# Editing a minibinder against an NADPH-dependent FMN reductase

A loop leucine stands out at this site, a greasy side chain among acidic neighbours, with a helix running alongside. It belongs to our target, an NADPH-dependent FMN reductase from Actinomycetes. All structures and binding outcomes here are computational estimates, and none has been measured.

Target sequence: MSKLLIVHHTVSPATSEILDAAKSAFDLEELSDVEVIARPALVASAIDTLEADGVVLLTPVNIGYLSGAMKHYFDQIYYPCLDATKKLPFAAVLHSNLDASGALRALDAITTGMEWTQVAEPLLVTGAIDAGVREQITELAGTVGAYAAGLID

Starting 70-residue minibinder: SLENFKSKNPDIQAQADDVMAKMASRMRQLAVVEAKSAKDPGSKALSQEKANLKIAILIYTLRGDKLEKA

Predicted structure:
């Protein structure tokens, strides 16, 4: 049984809808053997991460940087997971009303240092979560899920 | 491309044929859902269905690519 960890910082209707869209990918029959573990970023642990076969990161961009909760997650898990999670497939959705480049640089530096594998382009979302954006979020999460399940290499 | 793929290994050929059939089925379903979505572009339910079908097609595309290398 493959595990897909969703680490999320959900604080608004928009970020709640992003989380729902990501979970919706796992209604697909081809992904029915994937166990989805959703954890708020302040609660997600090194154990959650060590047990994961793929990670989806869902975060607002706060004041031009990675959210404090998401940074806290990485502060807690970085060294415990560093040697054990090489090549872990991941992708991220960032919700921002401002420039997201600082958050993207931070995330790239951290995940590169952990040798995680980015399996989809980061999705930058502004404003409301319309049907088209929902589709993109679901596709991103399902792609990570397919890698986590060993359905694709 | 997988539709013209031939392998001397009958197990690999059978897997390639199965992947092609499943991909074609999902592509037909996606065409139907895309037509419905064009008439109801705000539907989040149809957007979810489209995304799921696209994920399935991606899975079969990448499996087919791997089989062509075998």
């Amino acid at each position: 049984m493959s595990k897909l960890l969703i680490v999320h910082h959900t604080v608004s209707p928009a970020t709640s809808e992003i989380l729902d869209a990501a979970k919706s990918a796992f209604d697909l029959e081809e992904l029915s053997d994937v166990e989805v573990i959703a954890r708020p970023a302040l609660v997600a642990s090194a154990i959650d991460t060590l047990e994961a076969d793929g990670v989806v990161l869902l975060t607002p961009v706060n004041i031009g940087y990675l959210s404090g909760a998401m940074k806290h997650y990485f502060d807690q898990i970085y060294y415990p997971c560093l040697d054990a999670t090489k090549k872990l497939p991941f992708a991220a959705v960032l919700h921002s009303n401002l420039d997201a480049s600082g958050a993207l640089r931070a995330l790239d530096a951290i995940t590169t240092g952990m040798e995680w594998t980015q399996v989809a382009e980061p999705l930058l979302v502004t404003g409301a979560i319309d049907a088209g954006v929902r589709e993109q979020i679901t596709e991103l999460a399902g792609t990570v899920g397919a890698y986590a399940a060993g359905l694709i290499d | 491309s997988l539709e013209n793929f031939k392998s001397k290994n009958p197990d690999i050929q059978a897997q390639a044929d199965d992947v092609m059939a499943k991909m074609a089925s999902r592509m037909r379903q996606l065409a139907v859902v895309e037509a419905k979505s064009a008439k109801d572009p705000g539907s989040k339910a149809l957007s979810q269905e489209k995304a799921n079908l696209k994920i399935a097609i991606l899975i079969y595309t990448l499996r087919g690519d791997k089989l062509e290398k075998a």

The binder lays its second helix across that leucine, L28, reaching from target A131 to the target's terminal D153. Each design edits the best one so far, the working design. Edited positions always belong to the binder.

## K44L+L62N+D65L

K44 rests against target A131 and R134 and forms a salt bridge with E17. L62 touches target I152, and D65 has no steady partner. When these edits are introduced, predicted binding improves greatly, and this becomes the working design.

L44 keeps target A131 and R134 without the bridge, N62 still meets I152, and L65 stays free. Removing a positive charge beside R134 may help, though no edit is isolated.

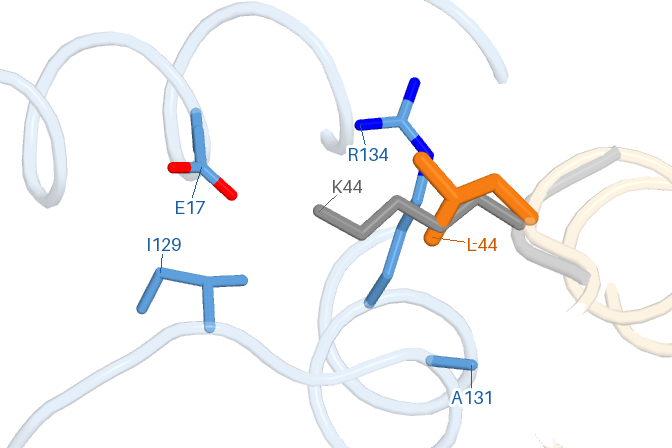
K44L beside target E17, I129, A131 and R134, with the old side chain gray, the new one orange and target residues blue. These views use one predicted model apiece and draw its polar contacts as dashes; the text follows the consensus of the predictions, so the two can differ.

## I55L+L58F+I59M+N62L

I55 lies against target L28, E139 and G142, I59 against A146 and L151, and both L58 and N62 against I152. After these edits, predicted affinity is far lower.

The binder can no longer be placed reliably, so contacts offer no explanation. All the replacements are hydrophobic, which suggests that shape matters too.

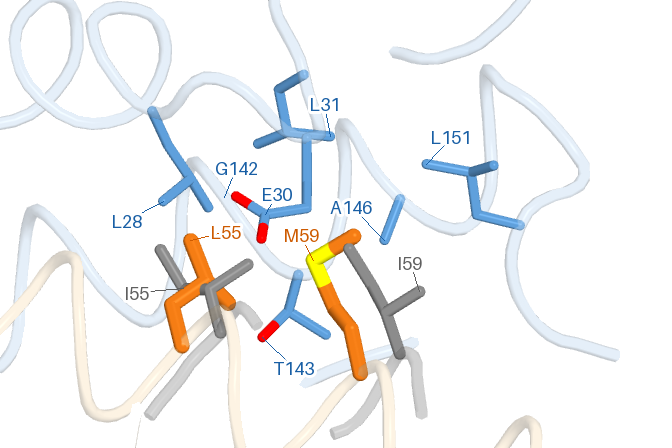
I55L and I59M among target L28, E30, L31, G142, T143, A146 and L151.

## G42A

G42, in the binder's loop, only grazes target A131. The computed consequence of adding a methyl is preserved binding.

A42 is just as peripheral, and although binder I59 picks up target L31, the working design keeps glycine.

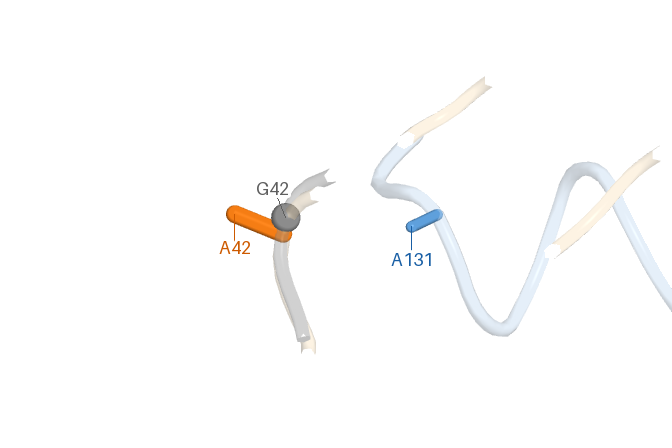
G42A near target A131.

## N52Q

N52 leans on target L28. All told, the N52Q variant is predicted to bind more strongly, and it becomes the working design.

Q52 retains that contact and hydrogen-bonds to the backbone of target S24, probably because the extra methylene gives its amide the reach. Binder A56 also gains target E30, while Q48 loses its bond to target D27.

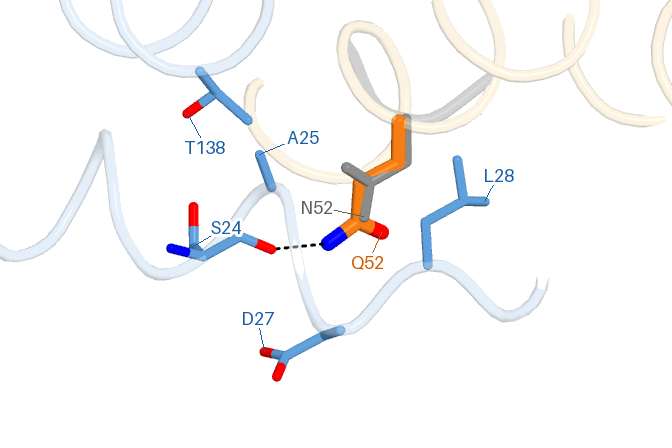
N52Q with target S24, A25, D27, L28 and T138.

## Y60R

Y60 lies along target E30 and hydrogen-bonds to it. The modelled outcome for engagement of the target is a loss.

R60 keeps the contact and forms a salt bridge. An exposed ion pair on a flexible side chain may be a poor trade for a rigid ring bearing a hydroxyl.

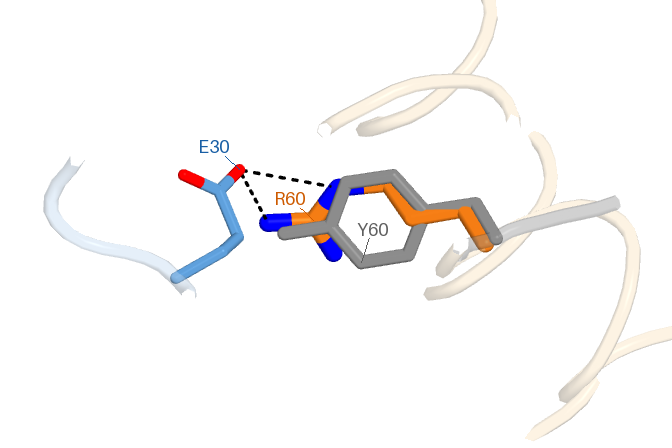
Y60R beside target E30.

## G42I

The loop glycine skimming target A131 now becomes a branched hydrophobe. In silico, G42I should not appreciably alter affinity.

I42 still only brushes that alanine, apparently finding nowhere to bury its bulk. The edit is left behind.

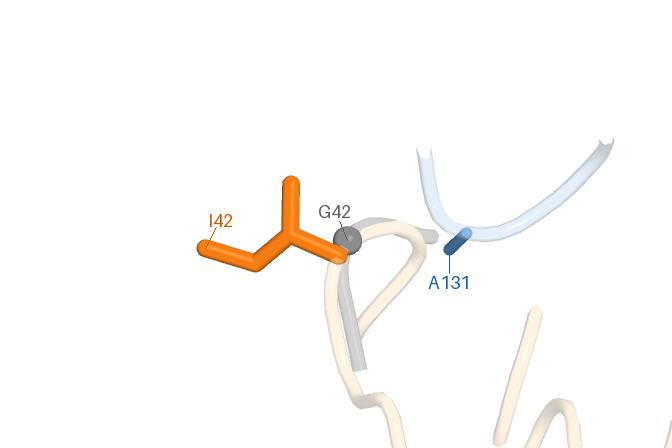
G42I near target A131.

## S43E

S43, next along the loop, also makes glancing contact with target A131. With glutamate introduced, predicted binding is essentially unchanged.

E43 finds no steady partner, so its charge presumably faces solvent. Serine stays.

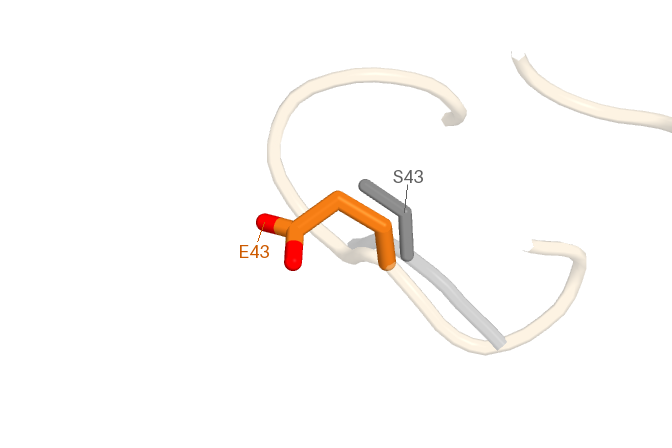
S43E, with no target residue close enough to draw.

## K50M+L58F+I59R

K50 forms a salt bridge with target E135, L58 touches target I152, and I59 meets target A146 and L151. After these edits, expected affinity is much lower.

No reliable binding arrangement emerges. Arginine in a nonpolar patch is a plausible cause, but so is removing the lysine's charge, and phenylalanine cannot be cleared.

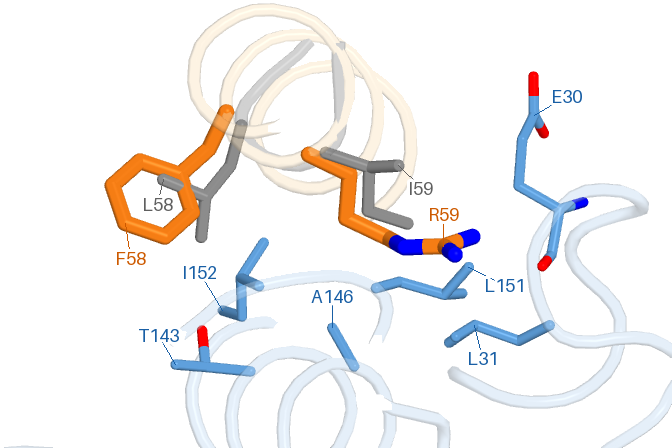
I59R and L58F, laid onto the earlier design's pose, with target E30, L31, T143, A146, L151 and I152.

## G42D+L58Y+K66R

G42 skirts target A131, L58 contacts target I152, and K66 pairs with target D153. The predicted consequence is binding much as before, and the working design stands.

Y58 keeps I152, so an aromatic ring can fit here. R66 keeps its bridge and bonds to the backbone of target G150, while binder K54 and N62 gain polar contacts with target E139 and D153, respectively. These additions may do little more than replace bonds to water.

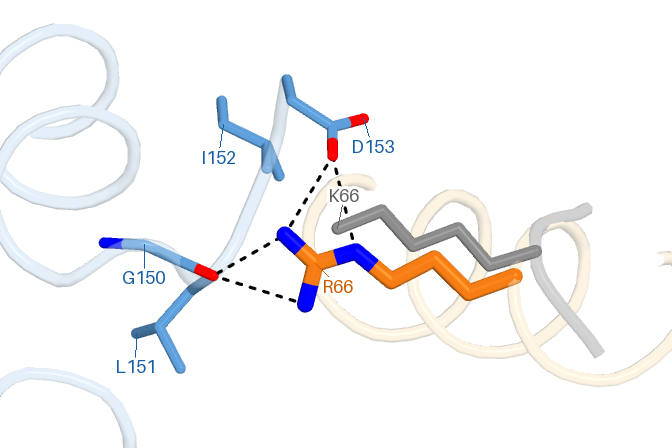
K66R with target G150, L151, I152 and D153.

## R26N+S47L+Q52Y

R26 reaches from the binder's first helix to target E29 and E30. S47 bonds to the backbone of target A131, and Q52 to that of target S24. Overall, this variant is predicted to bind more weakly.

N26 loses the salt bridges, and L47 gives up its hydrogen bond while touching target A131 and E135. Y52 keeps the glutamine's contacts and adds target A25. Lost charge pairing is a reasonable suspect, though the edits are not separated.

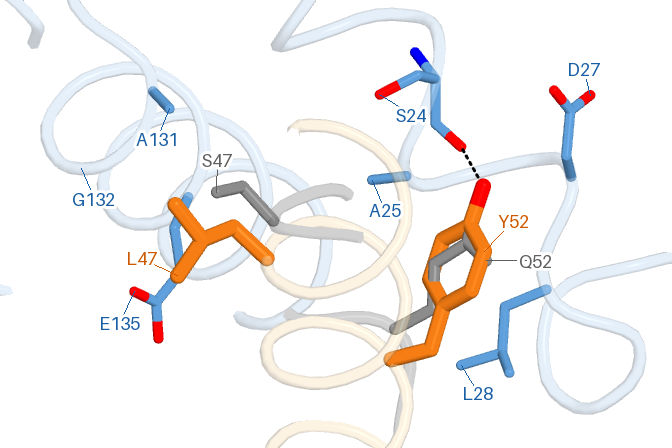
Q52Y and S47L with target S24, A25, D27, L28, A131, G132 and E135.

## I59W

I59 nestles against target A146 and L151. The computed outcome of tryptophan here is a large loss of binding.

W59 keeps L151 but leaves A146 for target E30, and binder R26 loses its bridge to target E29. The indole seems too large for the space isoleucine occupies.

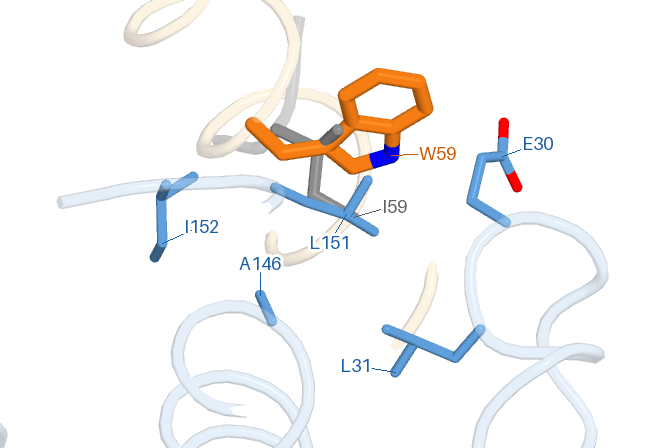
I59W among target E30, L31, A146, L151 and I152.

## A51K+K54N+A56V

A51 sits against target E135, T138 and E139. K54 pairs with E135 and touches E139, while A56 meets target L28 and E30. In silico, these edits should lower affinity sharply.

The binder's placement becomes too uncertain to read contacts. Enlarging both alanines may hold the helix off the surface, and asparagine also removes a complementary charge.

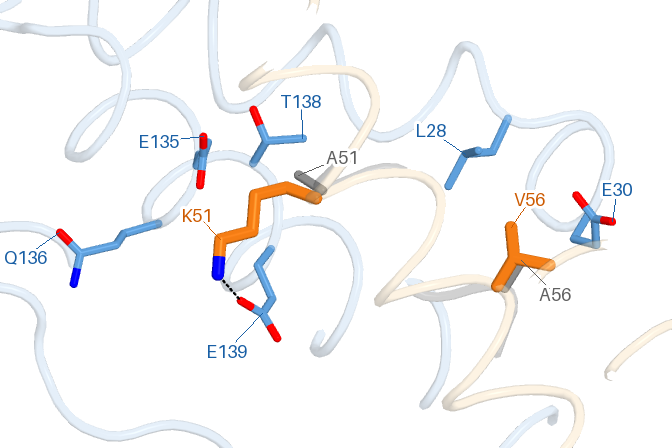
A51K and A56V with target L28, E30, E135, Q136, T138 and E139.

## A16G+S47A+Q48T+I55V

A16 has no steady target contact. S47 and Q48 hydrogen-bond to target A131 and S24, respectively, and I55 touches target L28, E139 and G142. When these edits are introduced, modelled binding improves, and all are carried into the working design.

G16 stays off the interface. A47 loses the hydrogen bond but rests on target A131 and E135, T48 bonds to target R134, and V55 keeps the isoleucine's partners. Smaller side chains may seat the helix better, but no edit can claim the gain alone.

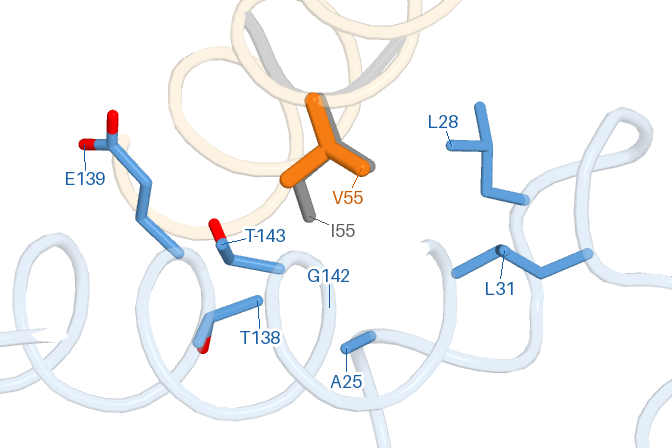
I55V among target A25, L28, L31, T138, E139, G142 and T143.

## S43Q+A51K+V55I

S43 grazes target A131, A51 faces target E135, T138 and E139, and V55 meets target L28, E139 and G142. After these edits, predicted affinity is far lower.

Q43 has no steady partner. K51 gains a salt bridge to target E139, yet binder I55 and K54 both lose that residue, and K54 loses its bridge to E135. Since position 43 tolerates glutamate and earlier working designs carry I55, crowding by K51 is the likeliest cause.

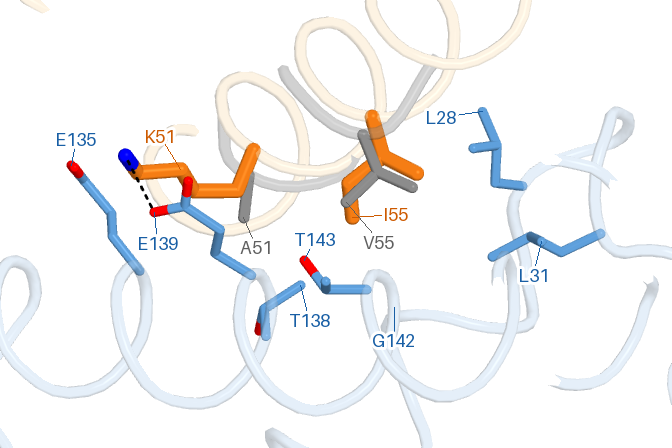
V55I and A51K with target L28, L31, E135, T138, E139, G142 and T143.

## A47G+Q52S+I59M

A47 touches target A131 and E135, Q52 spans target S24 and L28, and I59 meets target A146 and L151. The predicted consequence is greatly weakened binding.

G47 scarcely reaches E135, and S52 loses the backbone bond. M59 adds target E30, L31 and I152, but wider contact need not mean better fit. Glycine may also destabilize the helix, so the blame cannot be divided.

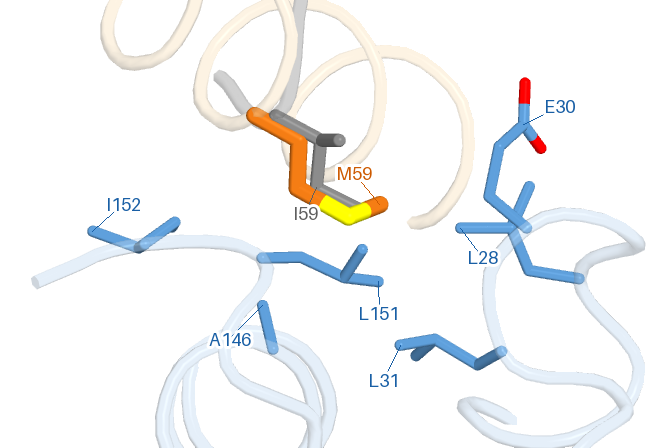
I59M among target L28, E30, L31, A146, L151 and I152.

## R26K+A47G+T48D+N62L

R26 pairs with target E29 and E30, A47 rests on target A131 and E135, T48 bonds to target R134, and N62 touches target I152. All told, this variant is expected to bind more weakly.

D48 forms a salt bridge with R134 and L62 keeps I152, but K26 holds only E30 and G47 makes little contact. Binder L44 also loses target A131 and R134, suggesting that this end of the helix loosens.

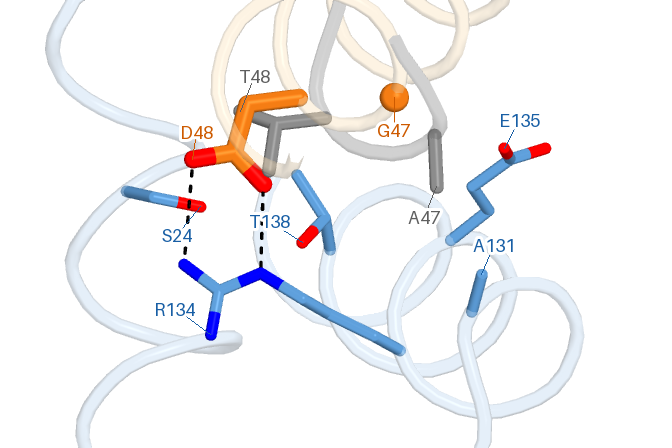
T48D and A47G with target S24, A131, R134, E135 and T138.

## What this target wants

The best design carries A16G+K44L+S47A+Q48T+N52Q+I55V+L62N+D65L. Its interface is confidently modelled, and its predicted binding is far better than that of the starting design.

Final sequence: SLENFKSKNPDIQAQGDDVMAKMASRMRQLAVVEAKSAKDPGSLALATEKAQLKVAILIYTNRGLKLEKA

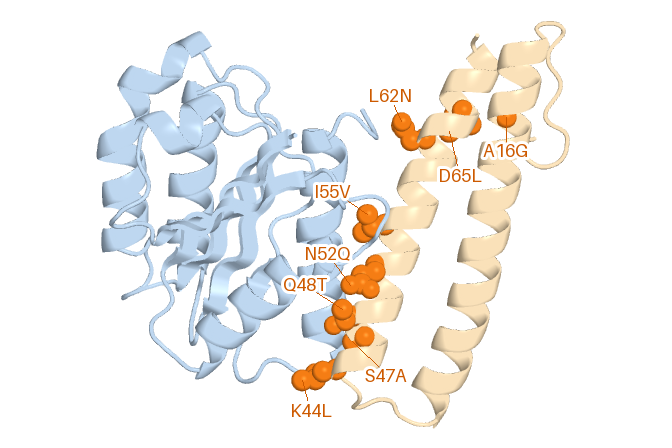
The final complex, with the target pale blue, the binder pale orange and side chains that differ from the start as orange spheres.

The predictions favor a helix with a compact nonpolar face: alanine at binder positions 51 and 56, valine or isoleucine at 55 against target L28 and G142, and isoleucine at 59 against target A146 and L151. Binder L44, A47 and T48 cover the patch around target A131 and R134, although their individual contributions are unresolved.

Around that face, they favor polar groups with the right reach: binder Q52 for the backbone of target S24, and Y60 for target E30. Binder R26, K50, K54 and K66 complement the acidic rim. Loop positions 42 and 43 appear indifferent to the single edits tried.

They argue against tryptophan at 59 and arginine at 60 and, on evidence from combined edits only, against lysine at 51, glycine at 47, methionine or arginine at 59, and replacing R26. A new salt bridge does not by itself improve predicted binding, and preserving the close fit of the helix appears to matter more.